Engineer: The target is the Plus3 domain of RNA polymerase-associated protein C651.09c from Schizosaccharomyces pombe: SANLYDLNAIRLGRKHVAEYMYHPIFESTVTGCFVRVKIGERDGQGVYRLCQVKGILESRKPYRVDGVLTKVSLECFHGRSKRVFDVNVLSNEPFSDHDFQRWHHQMMEDKLSMPSKNFVQRKLNDLRDMSK

The binder is a nanobody, starting from this sequence: QLQLVESGGGLVQAGGSMRLSCAASGTISGYFMGWHRQAPGKQRELVARIGNLQAYYDDSVKGRFTISRDNTKNTVYLQMNSLKVEDTAVYYCAAQDLIGYSKDISDIDYWGQGTQVTVSS

Predicted starting complex, target first:
């Protein structure tokens, strides 16, 4: 099963997504990859979730990410919990051990399978192909 | 278990048009949907694929074929224009889970039975 290092290898940051969101193979490449999403604040500190991208959607109205107008939204899952996010809430920072442990716990509680190392390697190849 | 049933195939003259349909027995919104084709003596190859946002086309059909999907009808279409004799093949509808997507044909989750398209000169 994939570990923290494996998931960080296929993590998408806000900057990376903004650079590639109009690439011809964006949707097929980023579906299945992972994101660190800011979902709120507690005691003055950001609250983040490690989520898997399960789909790319078009938002109802356009918005800007790093000055670029877009309608791209990400359908993200944390366990069985689904939420659609705009690109602006994505963190550029790697997953912490806390991010991973919380996600792993949620996957176990929801009786969901972990991604395999083979799956991670396939997504790494996809990301490499998109950056060429 | 998703079942896929193709229709719309047949005989058409070169330069003509044809529209294939693929009816799914259930919800398709969680899948990349695609059309593959297999000509006599050749391996099955991807023709077109569509997610929820983007479509991809093999270079041999780009500009001539259009894939579309209607998630409310659980149906996928392939509009084929400017048909050539080399487009002659059995065309298969395919579905692959969005999460498990890969280019490897062995990762396709569901296949239709196929519909014959024959383009005569």
């Amino acid at each position: 099963s994939a570990n923290l290092y494996d998931l960080n290898a296929i993590r998408l940051g806000r900057k990376h997504v903004a650079e590639y969101m109009y690439h011809p193979i964006f949707e097929s490449t980023v579906t299945g990859c992972f994101v660190r999403v800011k979902i709120g604040e507690r005691d003055g500190q950001g609250v983040y979730r490690l989520c898997q991208v399960k789909g790319i959607l078009e938002s109802r109205k356009p918005y800007r990410v790093d000055g670029v107008l877009t309608k791209v939204s990400l359908e993200c899952f944390h366990g069985r919990s689904k939420r659609v996010f705009d690109v602006n809430v994505l963190s550029n920072e790697p997953f912490s051990d806390h991010d991973f442990q919380r996600w792993h716990h949620q996957m176990m509680e929801d009786k969901l399978s972990m991604p395999s190392k083979n799956f991670v390697q396939r997504k790494l190849n996809d990301l490499r192909d998109m950056s060429k | 278990q998703l079942q896929l049933v193709e229709s719309g195939g047949g005989l058409v003259q070169a330069g003509g048009s044809m529209r294939l349909s693929c009816a799914a027995s259930g919800t398709i919104s969680g899948y990349f949907m695609g059309w593959h084709r297999q000509a006599p003596g050749k391996q099955r190859e991807l023709v077109a694929r569509i997610g929820n946002l983007q479509a991809y086309y093999d270079d041999s059909v780009k500009g001539r074929f259009t894939i579309s999907r209607d998630n409310t009808k659980n149906t996928v279409y392939l509009q084929m224009n400017s048909l050539k004799v080399e487009d002659t093949a059995v065309y298969y509808c395919a579905a692959q889970d969005l999460i498990g997507y890969s280019k490897d044909i062995s990762d396709i989750d569901y296949w239709g039975q196929g519909t014959q398209v024959t383009v005569s000169s």

How does it sit on the target?

Analyst: It has no reliably predicted position. All the complexes here are modelled, and each effect on binding is inferred from the computed interface, not measured. Residues are numbered sequentially along each chain, not by an antibody scheme.

Engineer: The first step is L98S, in the binder's CDR3. What happens?

Analyst: A large predicted gain. The nanobody settles into a defined position, with Ser98 against the target's strand residue Lys54. Leucine may be too bulky there, though the start offers no dependable contacts to compare. L98S is carried forward in the parent sequence, the best design so far.

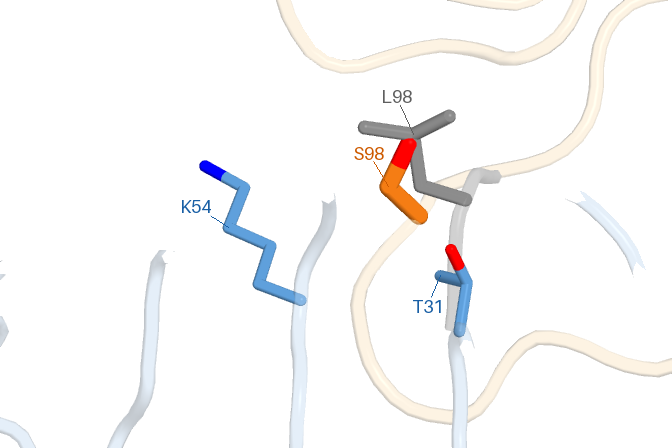
L98S, with the old side chain in gray, the new one in orange and target Thr31 and Lys54 in blue. Here and below, any dashes link polar atoms that lie close in one sampled model; the text follows the consensus of the predictions, so the two can differ.

Engineer: What about Y101V, also in CDR3?

Analyst: Computed binding goes down sharply. Tyr101 rests on target Ser28 and Thr31, whereas valine only grazes target Arg122 and Asp126. The nanobody shifts, gaining hydrogen bonds through its Gly100 backbone but losing CDR2 contacts with target Ile25 and Ile56. The aromatic ring probably holds the loop in a way that short valine cannot, and Tyr101 stays.

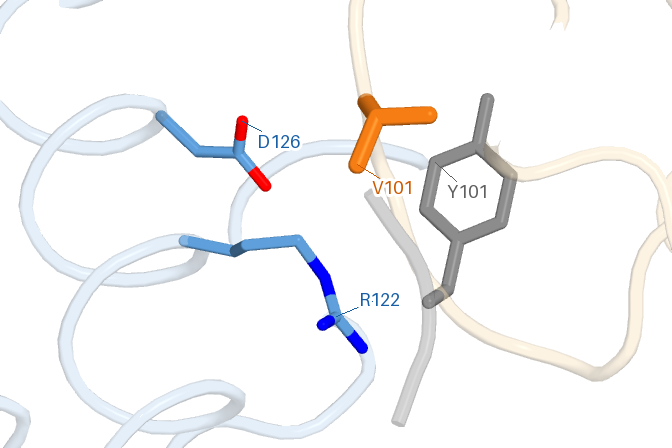
Y101V with target Arg122 and Asp126, the old binder overlaid on the new pose.

Engineer: And L53K, in CDR2?

Analyst: That is a predicted loss. Lysine keeps the backbone hydrogen bond to target Glu27 and the packing against Ile56 and Leu57, but loses leucine's contact with Glu58 and forms no salt bridge. Elsewhere, the salt bridge from binder Lys103 to target Asp129 is among the contacts lost. Leucine seems better suited to this largely hydrophobic stretch of strand.

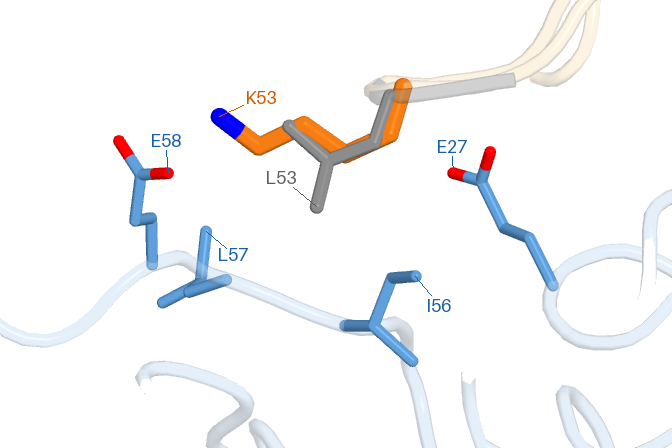
L53K with target Glu27, Ile56, Leu57 and Glu58.

Engineer: How does the neighbouring mutation Q54H fare?

Analyst: It gives a large predicted loss. Gln54 hydrogen-bonds to the target backbone at His23, Phe26 and Glu27, while histidine bonds only with Glu27. The bridge from binder Lys103 to target Asp129 also goes. Glutamine's flexible amide likely reaches backbone groups that a rigid ring cannot.

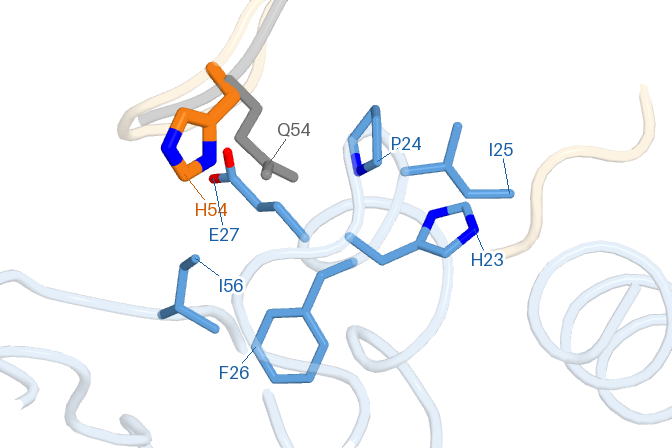
Q54H with target His23 through Glu27 and Ile56.

Engineer: And Q54F at the same position?

Analyst: Computed binding drops steeply, and the nanobody can no longer be placed with confidence. Phenylalanine's side chain cannot replace glutamine's hydrogen bonds, which supports the idea that they anchor CDR2. The parent sequence keeps Gln54.

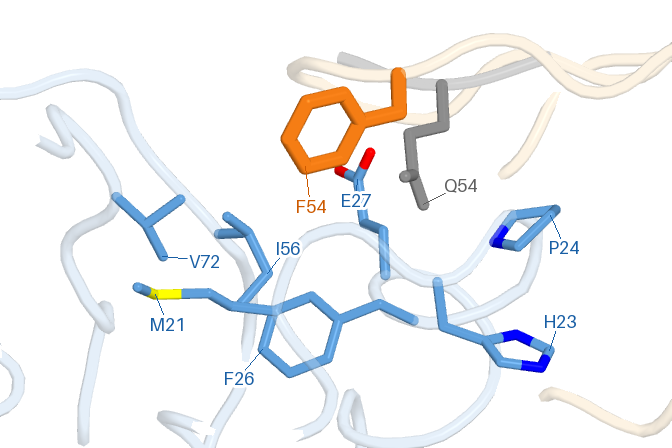
Q54F with target residues including His23, Pro24, Phe26 and Glu27.

Engineer: Back in CDR3, what does G100Y do?

Analyst: Computed binding goes down. Gly100 just brushes target Gln52 and Phe119. Tyrosine packs against Phe119, but the nanobody moves: its Phe32 leaves target Thr31, and its Leu53 leaves target Ile56 and Leu57. Making room for the ring apparently costs more than the new contacts return.

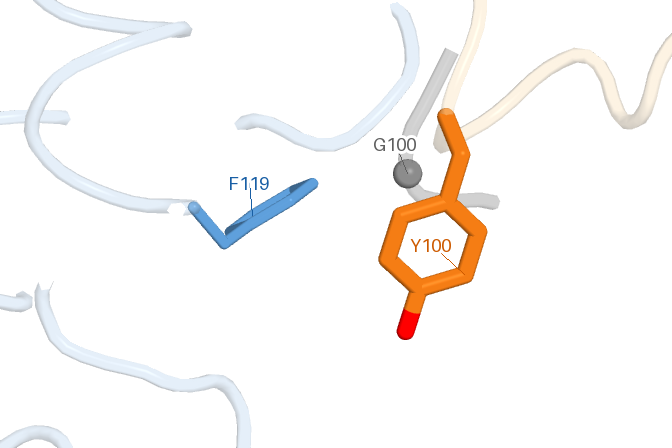
G100Y with target Phe119, the old binder superimposed on the new pose.

Engineer: What comes of S98W?

Analyst: A large predicted loss. Serine touches only target Lys54, while tryptophan spreads over Gln52, Val53, Lys54 and Phe77. However, binder Ile99 loses its contact with target Lys54, and binder Lys103 its bridge to target Asp129. With both leucine and tryptophan far behind serine, this position seems to need a small or polar side chain.

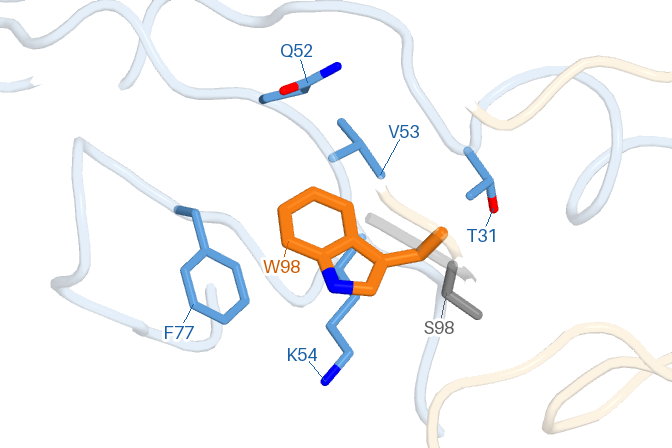
S98W with target Thr31, Gln52, Val53, Lys54 and Phe77.

Engineer: And I99Y, one residue along?

Analyst: Computed binding goes up slightly. Isoleucine lies against target Lys54 and Phe77, tyrosine against Phe77 alone, and binder Leu53 loses touch with target Glu58. Pairing two aromatic rings may help, but the contacts do not clearly explain the gain. I99Y joins L98S in the parent sequence.

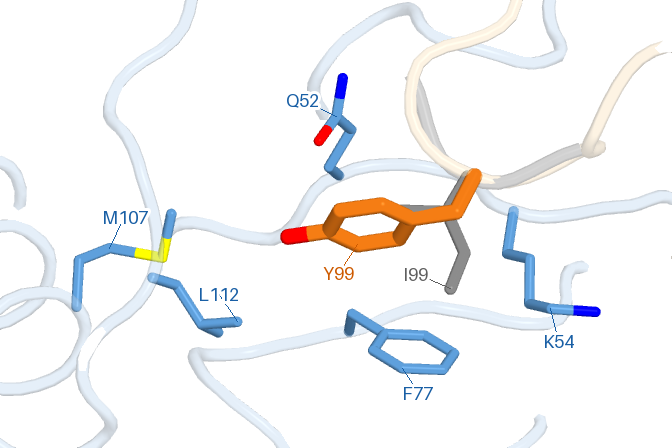
I99Y with target Gln52, Lys54, Phe77, Met107 and Leu112.

Engineer: How does G51R, in CDR2, compare with that parent sequence?

Analyst: It brings a large predicted loss. Glycine scarcely meets target Glu27, whereas arginine packs against it, hydrogen-bonds to the backbone of target Lys54 and forms a salt bridge with Glu75. Binder Asp107 stops packing against target Arg122, but that hardly explains so large a drop. The loop may need glycine's small size or backbone freedom.

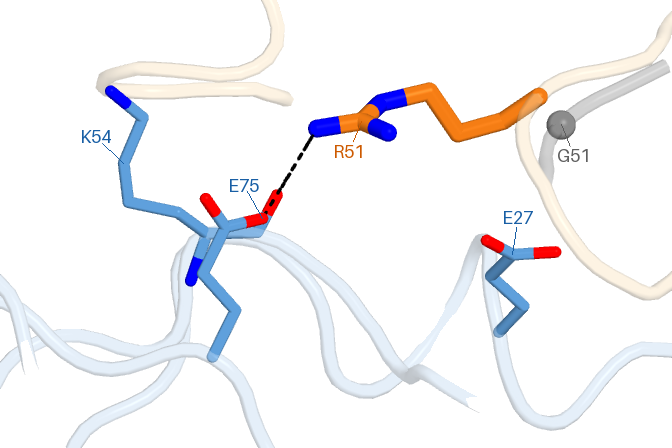
G51R with target Glu27, Lys54 and Glu75.

Engineer: What does G100Y do now that Tyr99 is beside it?

Analyst: It is again a predicted loss. In place of glycine's faint contacts, tyrosine lies against target Gln52, Ser113, Pro115 and Phe119 and hydrogen-bonds to the Ser113 backbone. These added contacts do not account for the result. A loss in both backgrounds suggests that glycine suits the shape of the loop, and Gly100 remains.

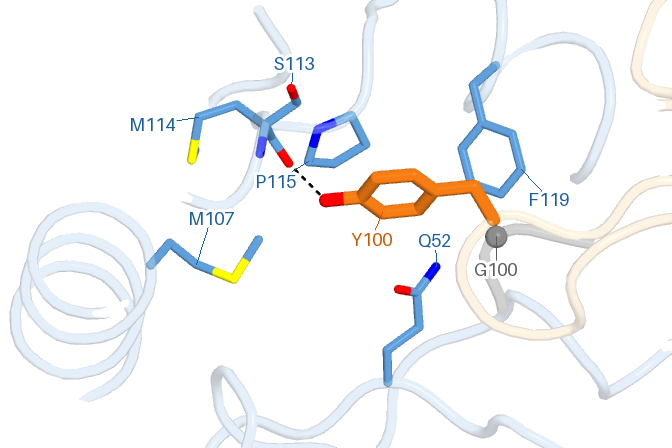
G100Y with target residues including Gln52, Ser113, Pro115 and Phe119.

Engineer: And S106D, further along CDR3?

Analyst: Computed binding is essentially unchanged. Serine only skims target Arg122, and aspartate makes no lasting contact with the target, despite its opposite charge to that arginine. The position appears to contribute little, and the parent sequence keeps serine.

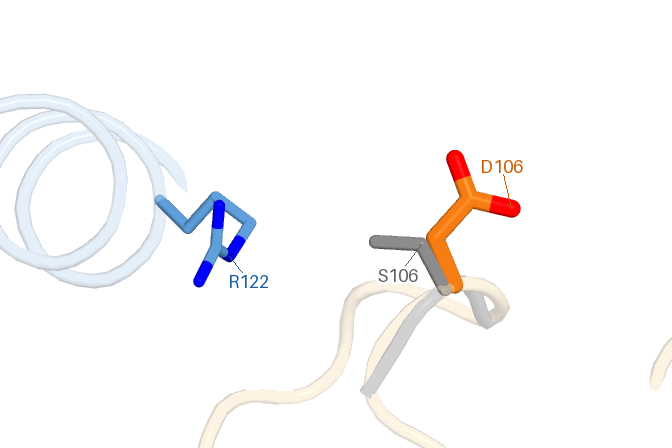
S106D with target Arg122.

Engineer: What happens with F32Q, in CDR1?

Analyst: Computed binding falls a long way. Phe32 covers target Glu27, Ser28 and Thr31, and with glutamine there is no dependable placement of the nanobody. The ring probably gives this helix and the adjoining loop a broad surface that a flexible polar chain cannot supply.

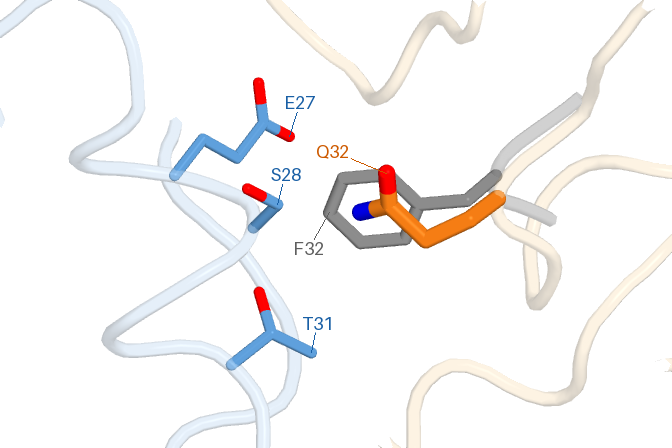
F32Q with target Glu27, Ser28 and Thr31.

Engineer: What about N52R, in CDR2?

Analyst: This step is a predicted gain. Arginine preserves both of asparagine's hydrogen bonds, one from its own backbone to target Glu27 and one to the backbone of target Ile56. It adds packing against target Leu57 and a salt bridge with Glu75, while binder Gln54 picks up target Pro24. Together these seem to outweigh the like charge of target Lys54 nearby. N52R enters the parent sequence.

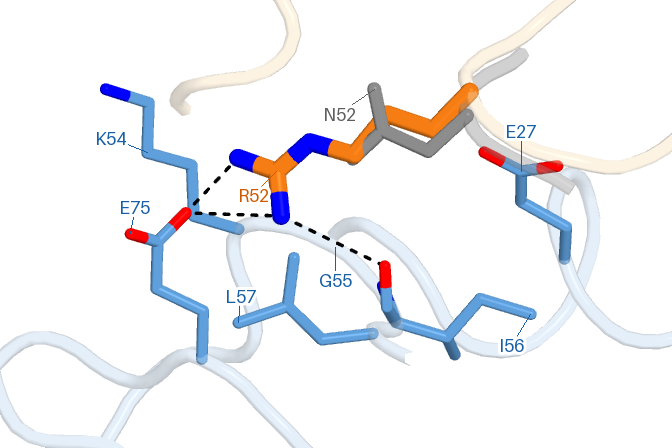
N52R with target residues including Glu27, Lys54, Ile56, Leu57 and Glu75.

Engineer: And D104R, in CDR3?

Analyst: The predicted loss is large. Asp104 sits against target Arg122, while arginine makes only glancing contact with target Asn125. The nanobody shifts, separating its Arg52 from target Leu57 and its Tyr101 from target Ser28. Repulsion from Arg122 after the charge reversal is a plausible cause, and the mutation is dropped.

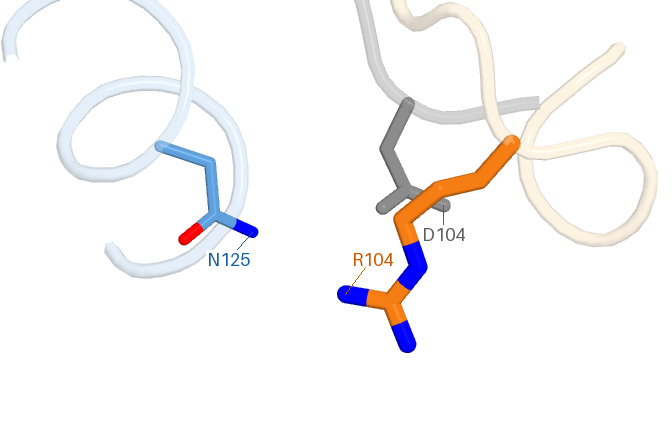
D104R with target Asn125, the old binder overlaid on the new pose.

Engineer: Which design is best overall?

Analyst: The one carrying N52R, L98S and I99Y, with a confidently modelled interface and a large predicted gain over the start: QLQLVESGGGLVQAGGSMRLSCAASGTISGYFMGWHRQAPGKQRELVARIGRLQAYYDDSVKGRFTISRDNTKNTVYLQMNSLKVEDTAVYYCAAQDSYGYSKDISDIDYWGQGTQVTVSS

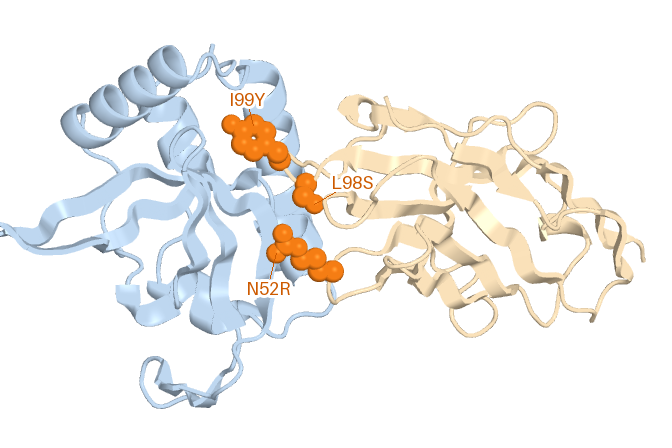
The final complex, with the target in pale blue, the binder in pale orange and the side chains changed by N52R, L98S and I99Y as orange spheres.

Engineer: So what does this target want from a binder?

Analyst: Around target Glu27, Ser28 and Thr31, the predictions favor aromatic rings at binder positions 32 and 101. In CDR2 they favor glutamine at 54 to hydrogen-bond with the target backbone, leucine at 53 against target Ile56 and Leu57, and arginine at 52 to reach target Glu75.

In CDR3 they favor a small serine at 98 beside target Lys54 and, by a slight margin, tyrosine at 99 against target Phe77. Charge also appears to matter along the target helix bearing Arg122 and Asp129: binder Asp104 and Asp107 meet the arginine, and binder Lys103 pairs with the aspartate.

The predictions argue against bulk at binder positions 51, 98 and 100, rings at 54, and positive charge at 53 or 104. A larger side chain can add contacts and still lower computed binding, so each mutation is best judged by what happens across the whole interface.